A minibinder for urease subunit beta

The target was the beta subunit of an actinomycete urease, the enzyme that hydrolyses urea. Its site combined a short strand with surrounding loops rich in aromatic and charged residues.

The target sequence was: MSGSAAGYGTAPGAAPTIELNPGRRTTTLRVANTGDRAVQVGSHYHFFEVNPALSFDREAAWGMHLSIPSGLAVRFEPGDTREVELVDFGGRRVLFGFAGLTEGALDDPAVKAAALENLPVFLASNDALPEELN

The starting binder, 70 residues long, was: QEYPSREELDAIAEEEYEASGEPESEADAEELVARALRERGYYDIVVVVVNYDSRSPRFRFAFVYDEEEQ

Folding the sequences together gives this model.
């Protein structure tokens, strides 16, 4: 009995993933669409600010976007739960205009603090902008 | 280079969207506005359509300074 349990828990073998953006921080999050409409998220949308109907560890997505080729998108169907890989924004790391949670430099602690302070109101809001399927 | 204010970015995007008619896709809308920004001297701003909804005529745009990963 004891030997069988060890065998089950000690068999690593997953193939390495290929990094699309070498040198940038990445993370994998489990994302659930808790709404009744599909949500499509493009490659460079700030994932921290996506539609509140998408449920996941929001703070872990700070300063990150989907790790997919530029211009592509991921669609989350109603009730869907799936894992996505996120990657840090590069370049100057300044954002404006998504959901209004980030209006400046991602690396400015005051910008992040303000975003986190406003996050509960955003997540509870019924004023989320309409989403569209293409 | 110093980036424009959020209000300036929004105004440019709104003007270009209205002048050019309705783009057929999110990608076309992004390029339309990105081109308008480049014409005004803003060369390193990525434009992202937010809240695209074919049932509503209102597009909104977000802006990212991201020139190091093309």
């Amino acid at each position: 009995m004891s030997g069988s349990a060890a065998g089950y828990g000690t068999a690593p073998g997953a193939a390495p993933t290929i990094e699309l953006n070498p040198g940038r921080r990445t993370t994998t999050l489990r994302v659930a669409n808790t709404g009744d409409r599909a949500v499509q998220v493009g490659s460079h949308y700030h994932f921290f600010e996506v539609n509140p109907a998408l449920s996941f560890d929001r703070e872990a997505a700070w300063g990150m976007h989907l790790s997919i080729p530029s211009g592509l998108a991921v669609r989350f169907e109603p009730g869907d739960t799936r894992e996505v890989e996120l990657v840090d924004f590069g370049g100057r790391r300044v954002l404006f205009g998504f959901a209004g949670l980030t209006e400046g430099a991602l690396d400015d602690p005051a910008v992040k603090a303000a975003a986190l302070e406003n996050l509960p109101v955003f997540l509870a809001s019924n004023d989320a902008l309409p989403e569209e399927l293409n | 280079q110093e980036y424009p204010s959020r209000e300036e970015l929004d105004a440019i995007a709104e003007e270009e969207y209205e002048a050019s008619g309705e783009p057929e896709s999110e990608a076309d809308a992004e390029e339309l506005v990105a081109r308008a920004l480049r014409e005004r001297g803003y060369y390193d701003i990525v434009v992202v359509v937010v809240n695209y909804d074919s049932r509503s005529p209102r597009f909104r745009f977000a802006f990212v300074y991201d020139e190091e990963e093309q």

At the outset, the binder's second strand paired with the target backbone from Arg92 to Phe96. Binder Val48, Val50, Ala62 and Val64 covered a patch that included target Tyr45, Phe89, Leu95 and Phe98. All structures and binding outcomes here were computed predictions, and none was measured. Each trial modified the best design so far, called the parent sequence, and was compared with it.

In trial 1, the binder was altered by Arg6→Lys, and its predicted grip stayed about the same. Lysine still lay against target Phe96 but lost arginine's salt bridge to target Glu103, and binder Glu69 lost its bridge to target Arg24. Neither bridge seemed decisive, and the parent sequence was kept.

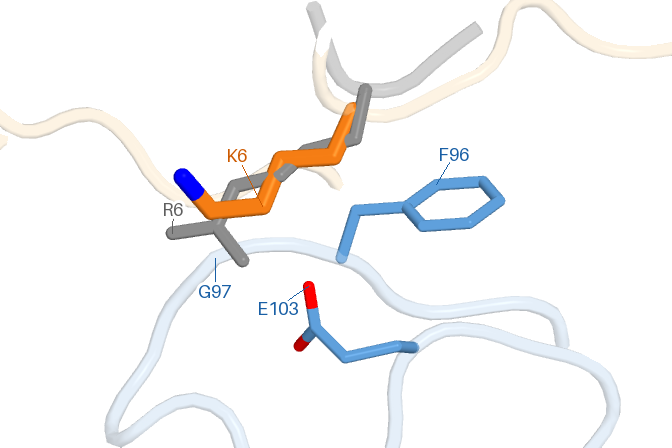
Arg6→Lys is shown with target Phe96, Gly97 and Glu103, the old side chain gray, the new one orange and target residues blue. Each close-up shows one of several predicted models, with close polar atoms joined by dashes; the description keeps to bonds found in a majority of the models.

In trial 2, the model said Asp53→Pro strengthened the interface. This loop position gave up its contact with target Pro130, while binder Arg60 gained hydrogen bonds to the backbone of target Gly97 and Phe98. Proline restricts the backbone and may have helped by shaping the loop. This became the parent sequence.

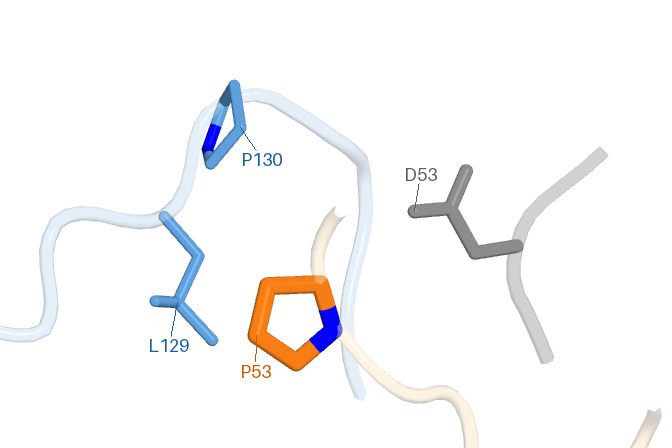
Asp53→Pro is shown with target Leu129 and Pro130, the old binder laid onto the new pose.

For trial 3, Ala34→Ser + Val50→Phe + Pro53→Asp, predicted affinity declined. In the first strand, Phe50 reached target Phe98 as well as Tyr45, while helical Ser34 stayed off the interface. The restored Asp53 sat near target Glu132, so charge repulsion may have contributed. The mutations were discarded.

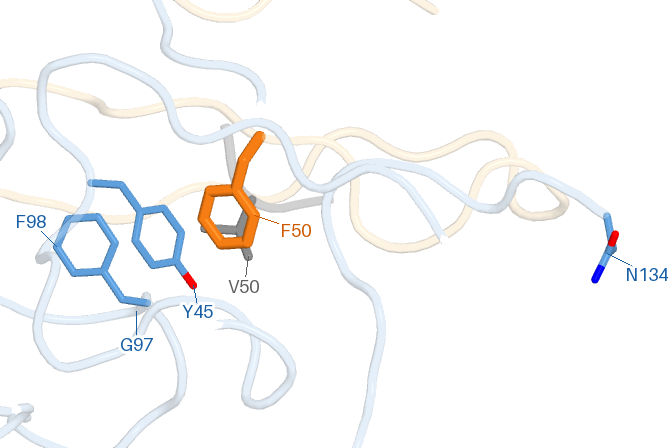
Val50→Phe is shown with target Tyr45 and Phe98.

With Val50→Ile + Glu68→Asn present in trial 4, the binder's hold was predicted to tighten, and both were carried forward. Position 50 still rested on target Tyr45, loop position 68 still grazed target Arg24, and binder Arg6 gained packing against target Glu103. The larger isoleucine may have covered the tyrosine better, though neither mutation was tested alone.

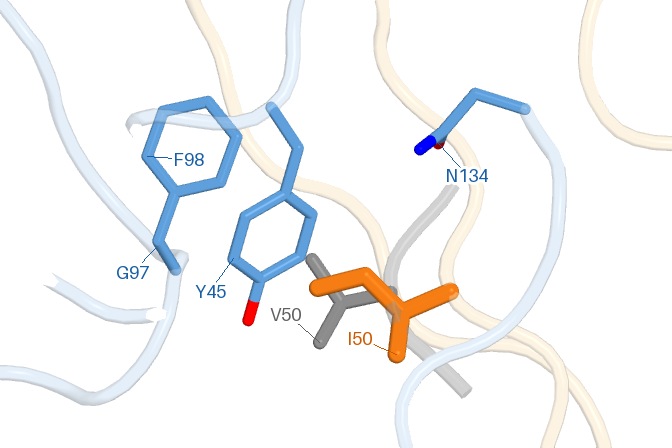
Val50→Ile is shown with target Tyr45 and Phe98.

Trial 5 introduced Arg55→Glu + Ala62→Phe + Glu69→Arg, and the predicted grip loosened greatly. No reliable bound arrangement emerged. Binder Ala62 had fitted against target Gly97 and Phe98, where a ring may have been too bulky, but the two loop charge reversals could also have mattered. None was kept.

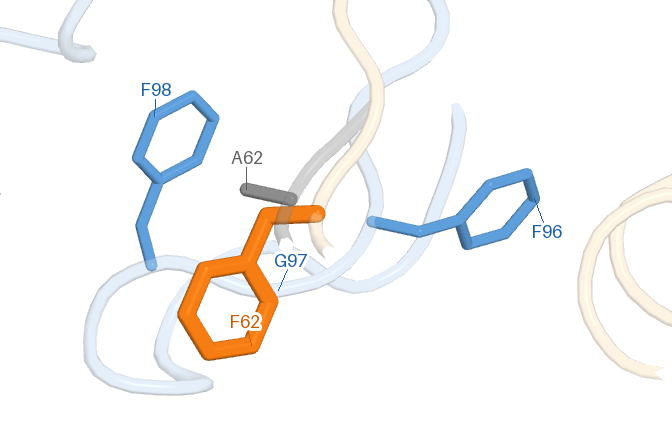
Ala62→Phe is shown with target Phe96, Gly97 and Phe98.

In trial 6, the model said Tyr3→Phe + Ala62→Asp + Phe63→Leu severely weakened the interface, and it could not place the binder with confidence. Binder Tyr3 had leaned on target Arg92, and binder Phe63 had paired its backbone with target Phe96. Burying a charge at position 62 was one plausible cost. The parent sequence stood.

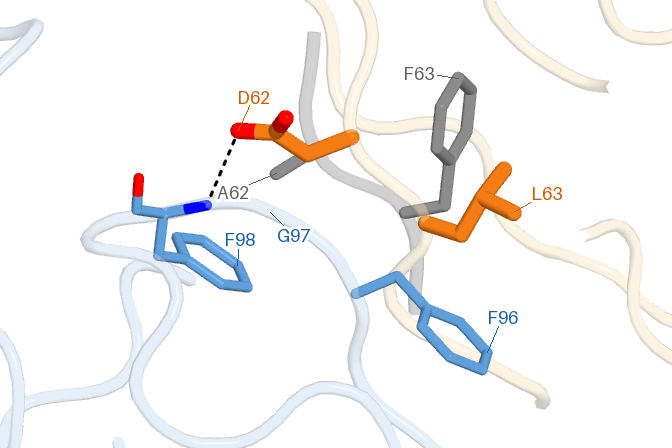
Ala62→Asp + Phe63→Leu is shown with target Phe96, Gly97 and Phe98.

For trial 7, Glu26→Met + Val48→Gly, computed affinity fell, and the pair was dropped. Helical Met26 settled against target Glu132 and Asn134, and the binder's first strand gained backbone hydrogen bonds to both. Glycine, however, surrendered valine's packing on target His44 and Phe98, which may have outweighed those gains.

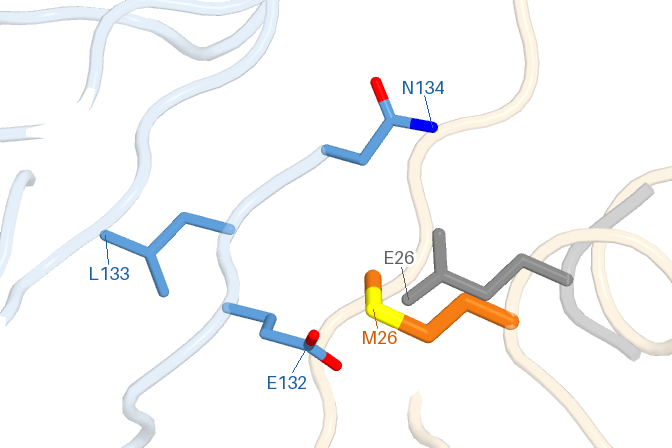
Glu26→Met is shown with target Glu132, Leu133 and Asn134.

Given Tyr3→Met + Leu9→Met + Phe63→Lys in trial 8, the hold was predicted to loosen sharply, with no dependable placement of the binder. Helical Leu9 had only brushed target Phe96. Losing the binder's aromatic residues beside target Arg92 and Phe96 may have mattered more. The set was rejected.

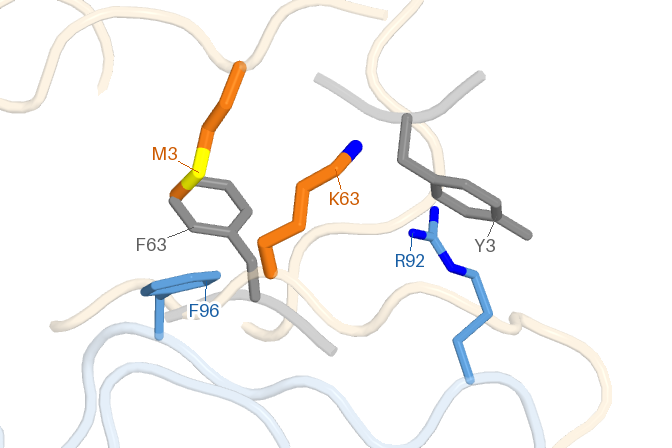
Phe63→Lys + Tyr3→Met is shown with target Arg92 and Phe96.

In trial 9, the binder received Arg60→Glu + Phe61→His + Glu69→Lys, and its modelled grip became far weaker. Position 60 lost its hydrogen bond to the backbone of target Gly97, and His61 made only glancing contact. Position 69 traded a hydrogen bond to target Ser70 for packing on target His44, while binder Glu67 lost contacts with target His65 and Phe89. No single cause could be isolated, and nothing was retained.

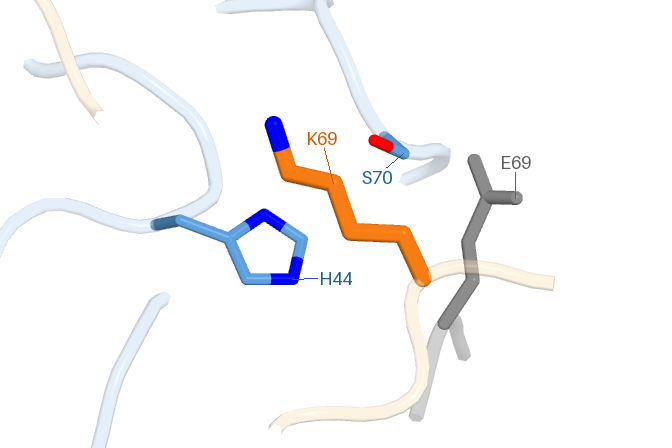
Glu69→Lys is shown with target His44 and Ser70.

In trial 10, the model indicated that Arg6→Lys + Phe61→Tyr + Ala62→Gly strengthened the interface. Tyr61 formed a new backbone hydrogen bond with target Phe98, although Gly62 packed less than alanine had and binder Arg60 lost its bond to target Gly97. In the binder's first helix, Lys6 preserved the bridge to target Glu103 and Leu9 closed onto target Phe96. Glycine may have let the backbones pair more fully. All three mutations entered the parent sequence.

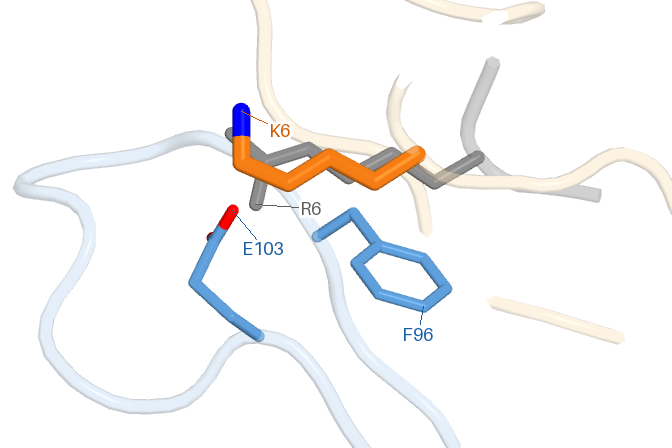
Arg6→Lys is shown with target Phe96 and Glu103.

For trial 11, Lys6→Tyr + Leu9→Met + Glu69→Met, expected affinity dropped steeply. Tyr6 lay on target Phe96 and Gly97 but had no charge to pair with Glu103. Met9 lost contact with target Phe96, and position 69 remained peripheral. The first helix may have been less well seated, and the set was discarded.

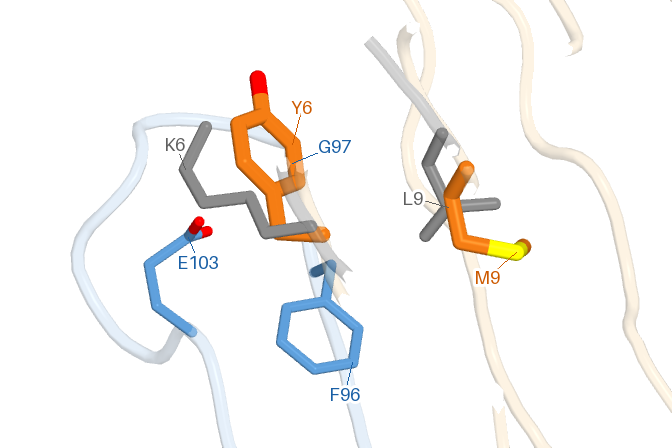
Lys6→Tyr + Leu9→Met is shown with target Phe96, Gly97 and Glu103.

With Asn51→Asp + Arg60→Leu + Glu67→Arg in trial 12, the predicted hold loosened greatly. Leu60 gained packing on target Phe98, while Asp51 lost faint contacts with the target's tail. The binder's loop residue Glu67 had formed a salt bridge with target Arg24, hydrogen-bonded to His65 and Gly90, and rested against His44 and Phe89. Arginine lost all of this and brought positive charge near target Arg92, possibly an unfavorable pairing. The parent sequence stayed.

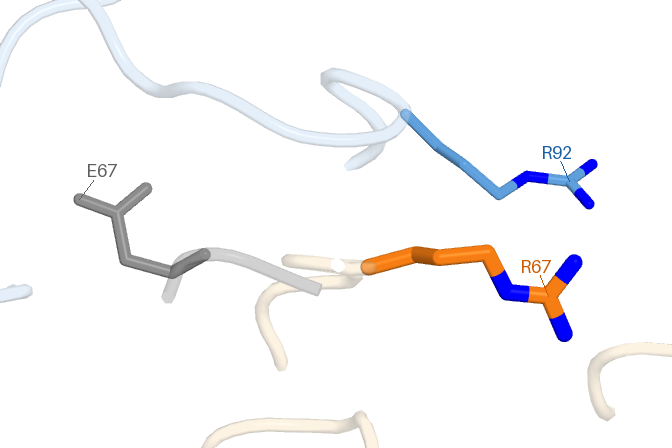
Glu67→Arg is shown with target Arg92, the old binder laid onto the new pose.

Trial 13 altered the binder by Tyr3→Trp + Glu67→Asp, leaving its predicted grip much as it was. Tryptophan lay on target Arg92 as tyrosine had. The shorter aspartate lost glutamate's network and merely skimmed target Gly91, so those contacts were either dispensable or somehow offset. The pair was not adopted.

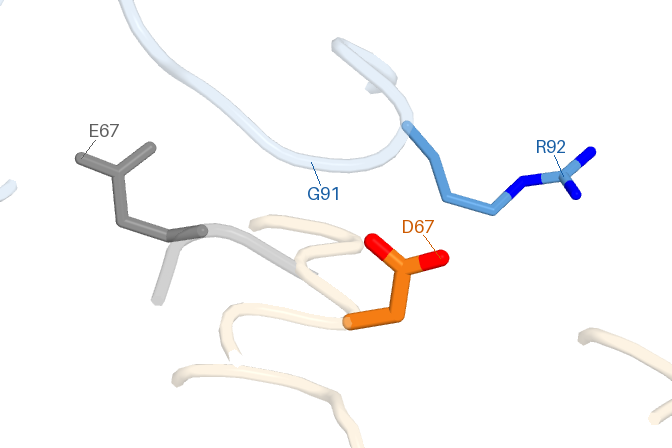
Glu67→Asp is shown with target Gly91 and Arg92, the old binder laid onto the new pose.

In trial 14, the model said Tyr3→Trp + Pro4→Leu greatly weakened the interface. Position 3 moved from target Arg92 to Val94 and Phe96, and Leu4 grazed that phenylalanine. Binder Lys6 lost its salt bridge, and binder Glu67 lost hydrogen bonds to target Arg24 and His65. Since tryptophan had just been tolerated, suspicion fell on removing the loop proline. Neither mutation was kept.

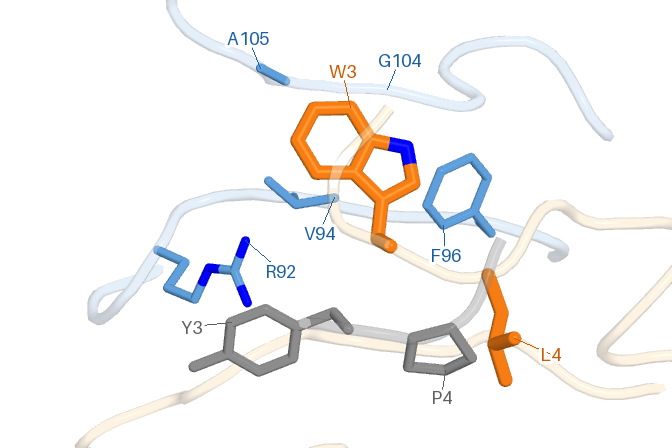
Tyr3→Trp + Pro4→Leu is shown with target Arg92, Val94 and Phe96.

For trial 15, Tyr3→Trp + Pro4→Leu + Asn51→Pro, predicted affinity fell far below that of the parent sequence, which was retained. Pro51, in the first strand, hardly reached target Leu133. Trp3 kept contact with target Arg92 this time, yet binder Lys6 and Glu67 lost the same bonds, again suggesting a role for position 4.

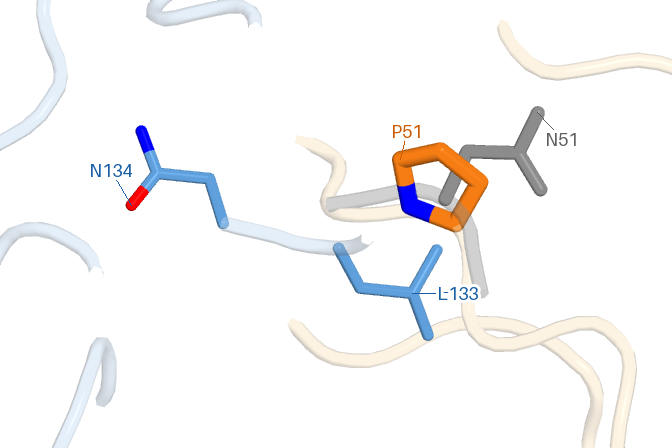
Asn51→Pro is shown with target Leu133 and Asn134.

With Pro53→Tyr alone in trial 16, the hold was expected to loosen greatly. Proline had only brushed target Leu133, and tyrosine found no lasting partner, while binder Ile50 and Asp66 actually gained packing. The contacts did not explain the loss, which fitted a role for proline in shaping the loop. Proline stayed.

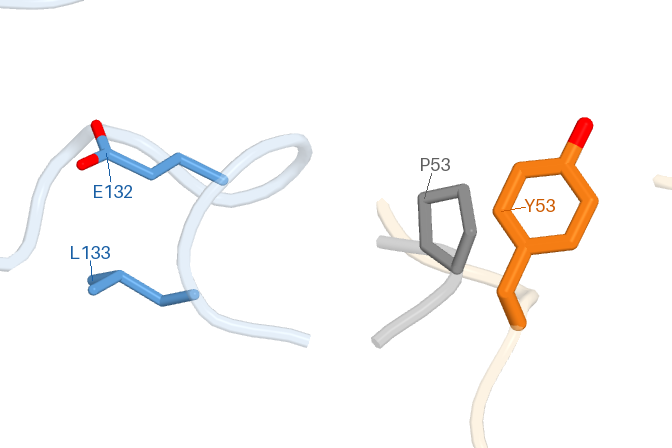
Pro53→Tyr is shown with target Glu132 and Leu133.

Trial 17 introduced Glu2→Asp + Pro4→Leu, and the computed grip became much looser. Position 2 remained off the interface, and Leu4 again grazed target Phe96. Binder Lys6 lost its bridge to target Glu103, and binder Asp66 and Glu67 lost contacts too. With Tyr3 unchanged, the case grew that Pro4 helped orient the binder's opening segment. The pair was dropped.

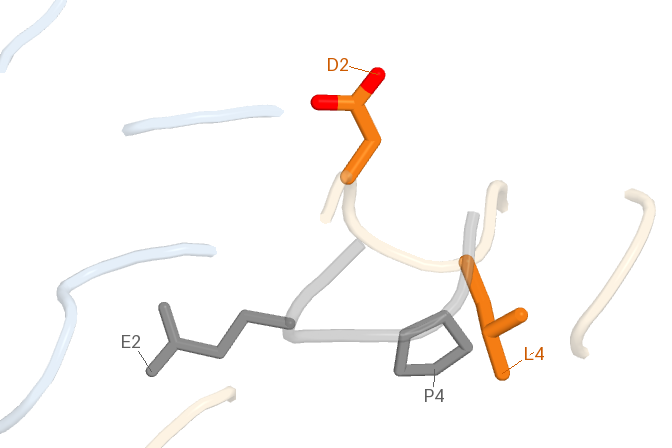
Glu2→Asp + Pro4→Leu is shown with the old binder laid onto the new pose and no target residue near enough to draw.

In trial 18, the model said Phe63→Met severely weakened the interface, and no trustworthy complex emerged. Phe63 had bonded to target Phe96 through its backbone, which methionine could also offer, so the ring may have supported the binder's own strand or fold. Its loss might also explain trials 6 and 8. The parent sequence was kept.

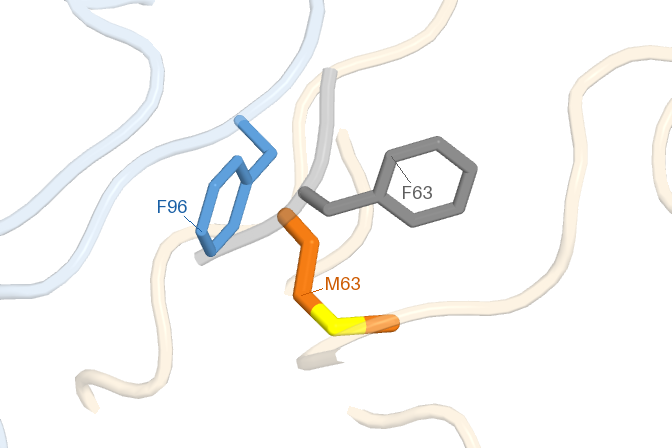
Phe63→Met is shown with target Phe96.

The best design was therefore that of trial 10, carrying Arg6→Lys + Val50→Ile + Asp53→Pro + Phe61→Tyr + Ala62→Gly + Glu68→Asn. It was predicted to bind far better than the start, with a confidently modelled interface.

Its sequence was: QEYPSKEELDAIAEEEYEASGEPESEADAEELVARALRERGYYDIVVVVINYPSRSPRFRYGFVYDENEQ

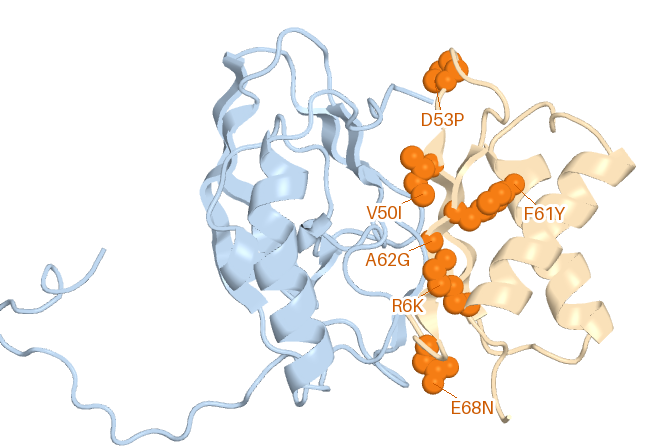
The final complex is shown with the target pale blue, the binder pale orange and side chains that differ from the start as orange spheres.

The predictions favored a binder strand whose Tyr61, Phe63 and Tyr65 paired with the target backbone between Arg92 and Phe98. Around it, branched hydrophobic side chains at binder positions 9, 48, 50 and 64 covered the target's aromatic residues. They also favored an aromatic residue at 3 against target Arg92, a positive charge at 6 near target Glu103, a very small residue at 62 and an acid at 67, although that evidence came mostly from combined mutations.

The clearest things to avoid were replacing binder Phe63 or Pro53, followed by replacing Pro4, even though both prolines had little contact with the target. Bulk or charge at 62, glycine at 48 and arginine at 67 appeared only in designs predicted to bind worse.